Side-chain requirements of a minibinder against a Nitrosocosmicus DUF4325 protein

The starting design is a 68-residue minibinder of three helices, modelled with its first two helices lying against a DUF4325 domain-containing protein from Nitrosocosmicus.

The target sequence, which may be one domain of the protein, is: MIGMSVVYVEYMKDVFSSTLTMGPDTREELDKTLINVPYTEIILDFSGIKSMSFEFAKEYCSIKNKSNKTVNEVNLPLELMPIMDKASECNSL

The starting binder sequence is: SDEELAFMLNTRNFPAETLRAVAAHVEMKLADLERDRGKMSEADYAEERRLLEFQLRYARELIAEKEQ

Modelled complex:
């Protein structure tokens, strides 16, 4: 299957909600989405996300860093980019 | 628009194979939009269609650029 990539595409709003906060199942759901899918590349569509807590962003980045998969975000709202950038910095060595 | 800028910033450094997956995703969103057209205002439909068409064009132009 040369030239075809099997990429996992998922809406963050469908996995969670339009408001991304830490809840009792958040870590499990992030593990399912970022680690336990049988794909090497993941595209997460942030369409419809209205807010993201810093705690969610930190956990997301932490689990993304543990994953051996390529994880890419599309449609991350401009106003949420600083929160994601901060969370990424907190998880770097 | 902010949505257009967000898409460009997220995708500009993707490899062509990833951009093909993005384009396929946008094509599916366009098909869904057409299916649901009667359930939304003409203004909302027009704006969403414009955004999705921009995204598809941008992804395809990037793919062409990266495969030169």
């Amino acid at each position: 299957m040369i030239g075809m990539s099997v990429v996992y595409v998922e809406y963050m709003k469908d996995v969670f909600s339009s408001t991304l906060t830490m809840g009792p199942d958040t870590r499990e759901e992030l593990d399912k989405t970022l680690i336990n899918v049988p794909y090497t590349e993941i595209i997460l569509d942030f369409s419809g996300i209205k807010s993201m807590s810093f705690e969610f962003a930190k956990e997301y980045c932490s689990i993304k860093n543990k994953s051996n998969k390529t994880v890419n975000e599309v449609n991350l709202p401009l106003e949420l980019m600083p929160i994601m950038d901060k969370a990424s910095e907190c998880n770097s060595l | 628009s902010d949505e257009e800028l967000a898409f460009m910033l997220n995708t500009r450094n993707f490899p062509a194979e990833t951009l093909r997956a993005v384009a396929a995703h946008v094509e599916m969103k366009l098909a869904d939009l057409e299916r649901d057209r009667g359930k939304m205002s003409e203004a909302d439909y027009a704006e969403e269609r414009r955004l999705l068409e921009f995204q598809l064009r941008y992804a395809r132009e990037l793919i062409a650029e990266k495969e030169q």

On the binder's first helix, Asp2, Leu5 and Ala6 gather around target Leu78, and Leu9 meets target Met81. Binder Asn10 rests on target Glu73 and Val74 and hydrogen-bonds to the backbone of Asn75 and Leu76. In the following loop, Phe14 lies against target Asn72 and Val74.

On the second helix, Thr18 hydrogen-bonds to target Glu41, Ala21 touches target Val7, and His25 and Lys29 engage target Val9, Tyr11, Asp45 and Ser47 between them. The third helix contributes a hydrogen bond from Gln55 to target Asn75.

All structures here are computed, so every effect on binding is a prediction rather than a measurement. Each candidate carries substitutions in the binder and is compared with the working design, the best obtained up to that point.

1. The D2L and A6L variant is predicted to engage the target far less strongly than the starting design. Both original residues on the first helix touch target Leu78, and with leucines in their place no reliable pose emerges. Leucine would seem a natural partner for Leu78, but it may not fit the space that alanine occupies. The paired substitutions cannot be judged separately, and neither is kept.

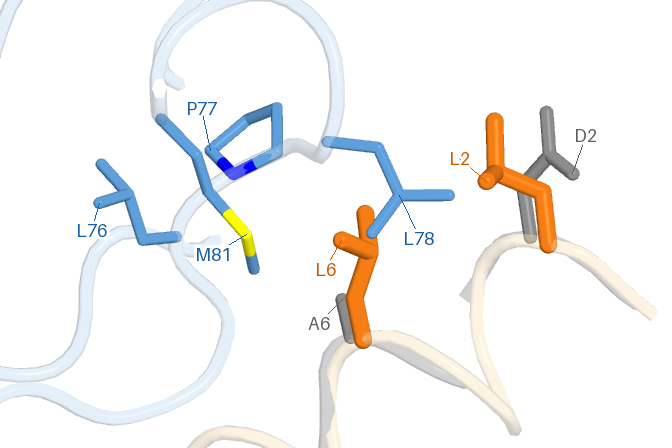
D2L and A6L, laid onto the earlier pose near target Leu76, Pro77, Leu78 and Met81, with old side chains gray, new ones orange and target residues blue. In every panel, a dashed line is a polar contact in that particular model; the text follows the consensus of the predictions, so the two can differ.

2. N10H, in the first helix, strongly disfavors predicted binding and is discarded. Asparagine hydrogen-bonds to the backbone of target Asn75 and Leu76, whereas the histidine variant has no dependable placement. A rigid ring probably cannot present its polar atoms as the amide does.

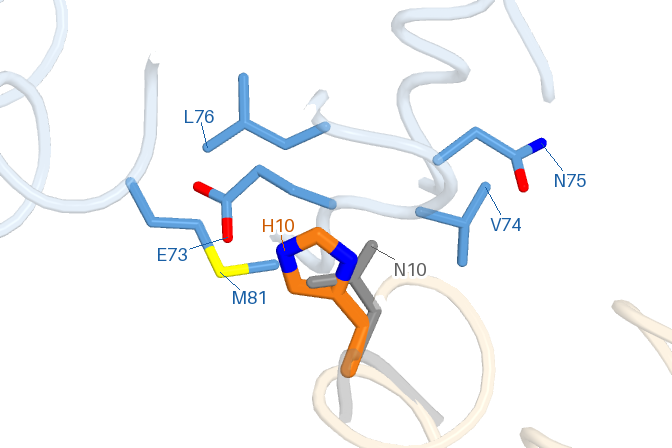
N10H beside target Glu73, Val74, Asn75, Leu76 and Met81.

3. The N10D and F14E variant shows much poorer predicted binding, and Asn10 and Phe14 stay. The complex can no longer be modelled with confidence. Aspartate lacks the amide's hydrogen-bond donor, glutamate replaces the ring that covered target Val74, and both bring negative charge near target Glu73. Either could be responsible.

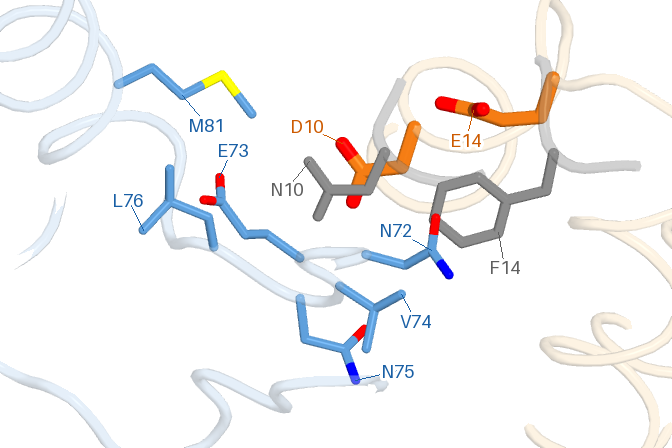
N10D and F14E with target residues Asn72 to Leu76 and Met81.

4. The N10Q variant is predicted to engage the target more strongly and becomes the working design. Glutamine preserves the hydrogen bonds to the backbone of target Asn75 and Leu76 and the contact with Val74, while exchanging Glu73 for packing against Leu76 and Met81. Given the histidine and aspartate candidates, this site appears to suit a neutral amide, with the extra methylene perhaps improving its reach.

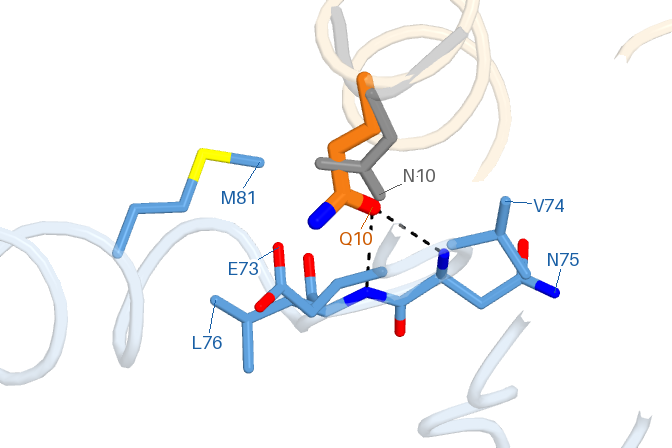
N10Q among target Glu73, Val74, Asn75, Leu76 and Met81.

5. Together, E4D and M8Q favor predicted binding, and both are carried forward. Neither first-helix position makes lasting contact with the target before or after, so the contacts do not explain the gain. Replacing a possibly exposed methionine with a polar residue might help, but that effect is not isolated.

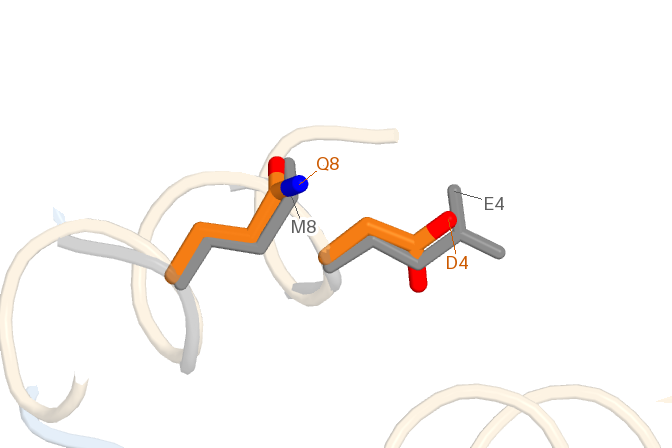
E4D and M8Q, with no target residue near enough to be drawn.

6. The D2W and H25A variant shows much poorer modelled binding and is rejected. Tryptophan still touches target Leu78, as aspartate did. On the second helix, alanine retains target Val9 but loses histidine's packing on Tyr11 and its hydrogen bond to Asp45. Binder Lys29 also loses its salt bridge to target Asp45 and its hydrogen bond to Ser47. These losses point toward H25A, although a contribution from D2W cannot be excluded.

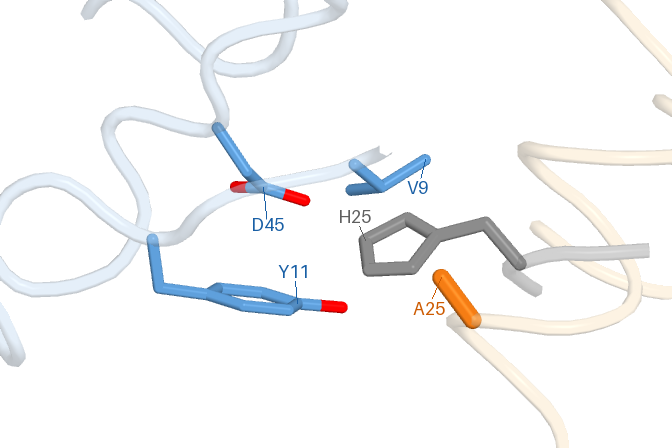
H25A facing target Val9, Tyr11 and Asp45.

7. The A6W variant is expected to engage the target far less strongly than the working design and is set aside. Alanine sits against target Leu78, while tryptophan leaves the binder without a credible pose. As with the earlier leucine, the likely difficulty is bulk where the first helix approaches the target closely.

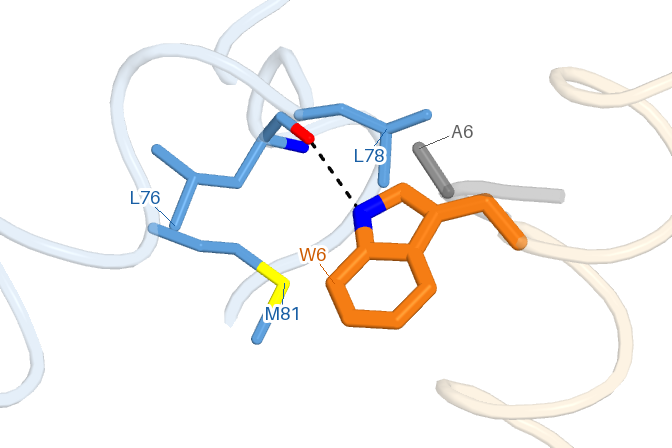
A6W near target Leu76, Leu78 and Met81.

8. T18G, in the second helix, strongly disfavors computed binding, so threonine remains. It hydrogen-bonds to target Glu41 and packs against Glu41 and Ile43, whereas the glycine variant cannot be placed reliably. Glycine offers neither a hydroxyl nor a methyl group to this mixed surface and may also loosen the helix.

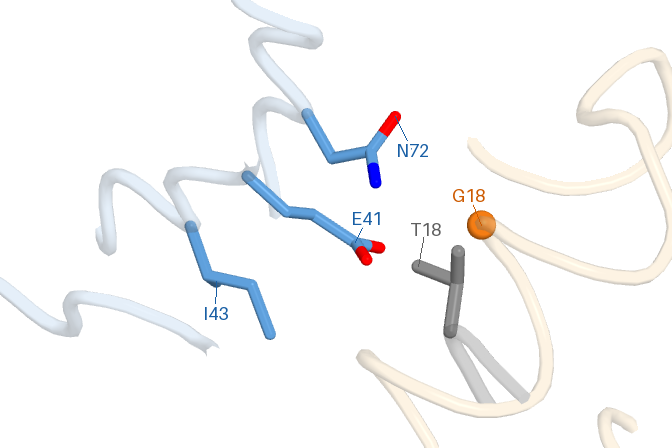
T18G with target Glu41, Ile43 and Asn72.

9. The A6P variant shows much poorer predicted binding and is dropped. Alanine's contact with target Leu78 gives way to an uncertain pose. Proline is compact but lacks the backbone NH used in helical hydrogen bonding. Taken with leucine and tryptophan, it suggests that the position needs a residue both small and favorable to a helix.

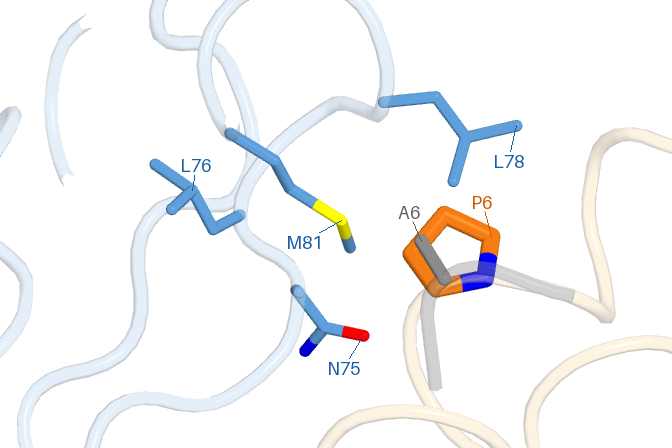
A6P beside target Asn75, Leu76, Leu78 and Met81.

10. The L9M and Q55N variant is predicted to engage the target far less strongly, and neither substitution is retained. Beforehand, Leu9 on the first helix meets target Met81 and Gln55 on the third hydrogen-bonds to target Asn75; afterward, no trustworthy pose is found. Both changes are conservative, yet methionine is more flexible and asparagine may fall short of its partner. Their effects remain unresolved.

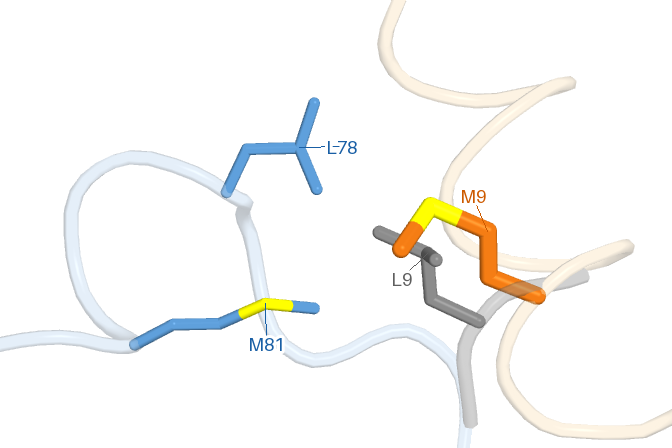
L9M near target Leu78 and Met81.

11. F7Q, in the first helix, strongly disfavors predicted binding and is not adopted. Phenylalanine only grazes target Asn75, yet the glutamine variant has no convincing placement. So marginal a contact hardly explains the loss, and the ring may instead support the binder's own fold.

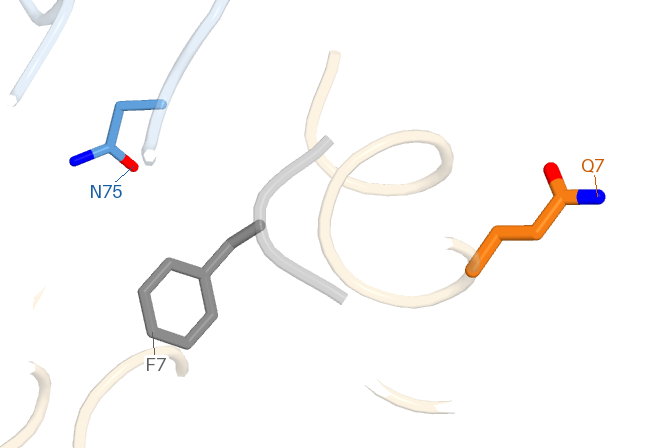
F7Q, laid onto the earlier pose, next to target Asn75.

12. The T11Q variant shows much poorer computed binding, leaving the working design unchanged. This first-helix threonine just brushes target Val74, and with glutamine the pose becomes unreliable. The contacts say little about why, though a longer side chain could crowd the end of the helix.

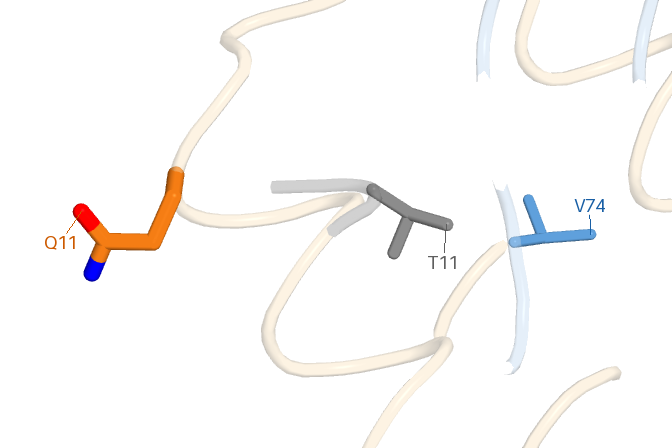
T11Q, laid onto the earlier pose, next to target Val74.

13. The R20Y variant is predicted to engage the target more strongly and becomes the working design. Neither arginine nor tyrosine at this second-helix position holds a persistent contact with the target. Removing a positive charge or adding a ring may act indirectly, but the interface offers no explanation.

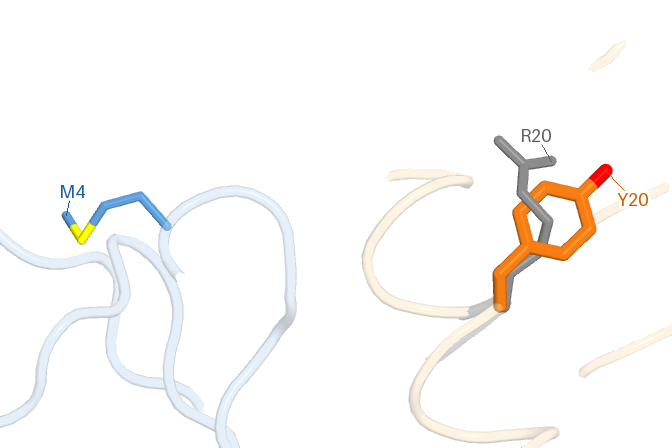
R20Y with target Met4.

14. F7M strongly disfavors modelled binding, and phenylalanine is again retained. Its slight contact with target Asn75 is replaced by an ill-defined pose. Because nonpolar methionine fares poorly, as polar glutamine did, the ring's shape or rigidity probably matters beyond its hydrophobicity.

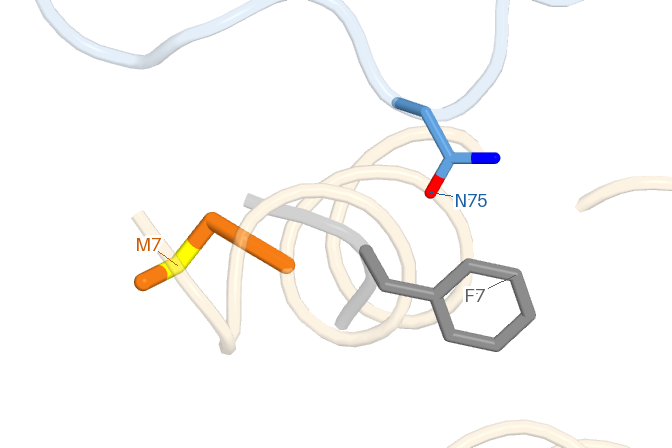
F7M, laid onto the earlier pose, beside target Asn75.

15. The K66R variant shows essentially unchanged predicted binding and is not carried forward. The position, near the end of the third helix, has no stable target contact with either residue. A neutral result is reasonable for an exchange that preserves charge outside the interface.

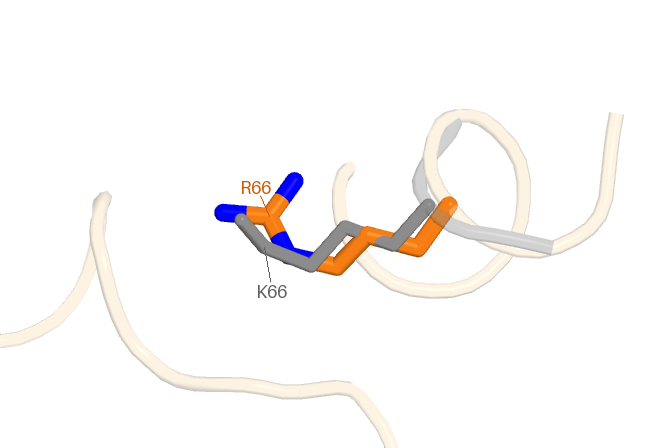
K66R, with no target residue close enough to appear.

16. The Y20R and D44E variant is predicted to engage the target less strongly and is rejected. These positions, on the second and third helices, make no sustained target contact in either form. Binder Gln10 regains packing on target Val74 and Met81, which had lapsed in the working design, yet the variant still falls behind. The decline is consistent with undoing R20Y, although D44E may contribute.

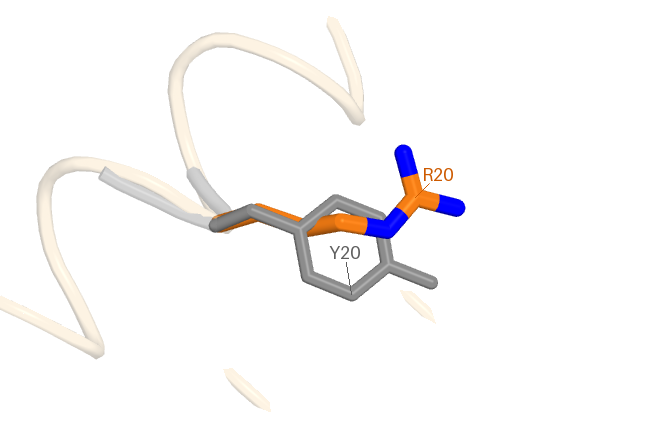
Y20R, with no target residue within drawing range.

17. H25R, in the second helix, strongly disfavors predicted binding and is discarded. Histidine lies against target Val9 and Tyr11 while hydrogen-bonding to Asp45, but arginine yields no reliable complex, despite a charge that could complement Asp45. Together with the alanine candidate, this suggests that the site suits a compact ring able both to pack and to hydrogen-bond.

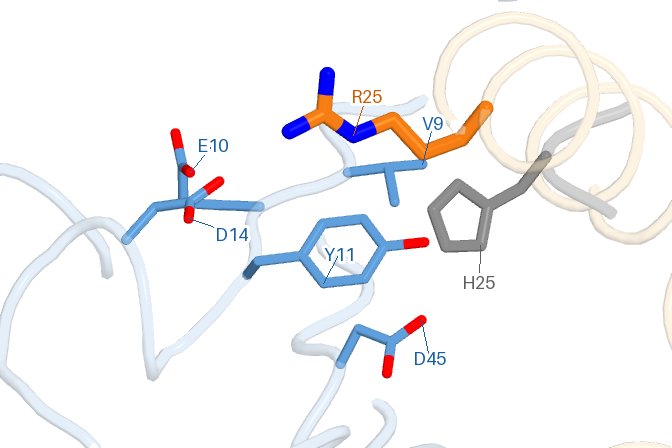
H25R among target Val9, Glu10, Tyr11, Asp14 and Asp45.

The best design overall is candidate 13, which combines E4D, M8Q, N10Q and R20Y. It is predicted to bind far better than the starting design, and its interface is modelled with confidence.

Its sequence is: SDEDLAFQLQTRNFPAETLYAVAAHVEMKLADLERDRGKMSEADYAEERRLLEFQLRYARELIAEKEQ

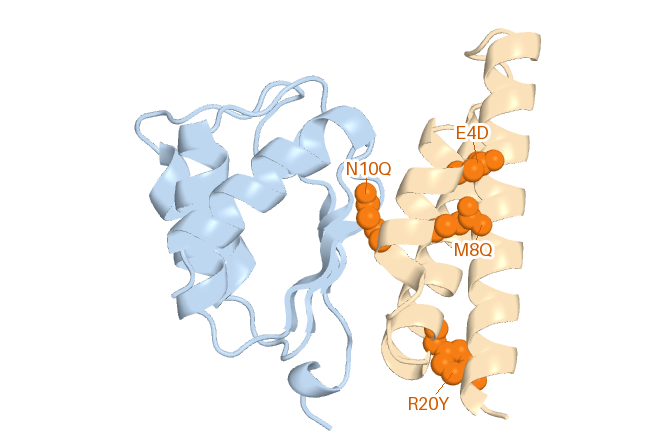
The final complex, with the target pale blue, the binder pale orange and the side chains that differ from the start as orange spheres.

The predictions favor a binder that surrounds target Leu78 with positions 2, 5 and 6, keeping a small, helix-forming alanine at 6. Position 10 is best served by a neutral amide, preferably glutamine, directed at the backbone of target Asn75 and Leu76. Binder Phe14 supplies a ring over target Asn72 and Val74, and Gln55 an amide for target Asn75, although neither is varied alone.

Along the second helix, the models favor threonine at 18 for target Glu41 and Ile43, and histidine at 25 for target Val9, Tyr11 and Asp45. They also retain Ala21 against target Val7 and the positive Lys29 for target Asp45 and Ser47. They disfavor bulk or proline at 6, histidine at 10, glycine at 18, arginine at 25 and the tested replacements of binder Phe7 and Thr11, despite the slight contacts of those two residues. Apart from Gln10, the predicted gains come from positions with no steady hold on the target.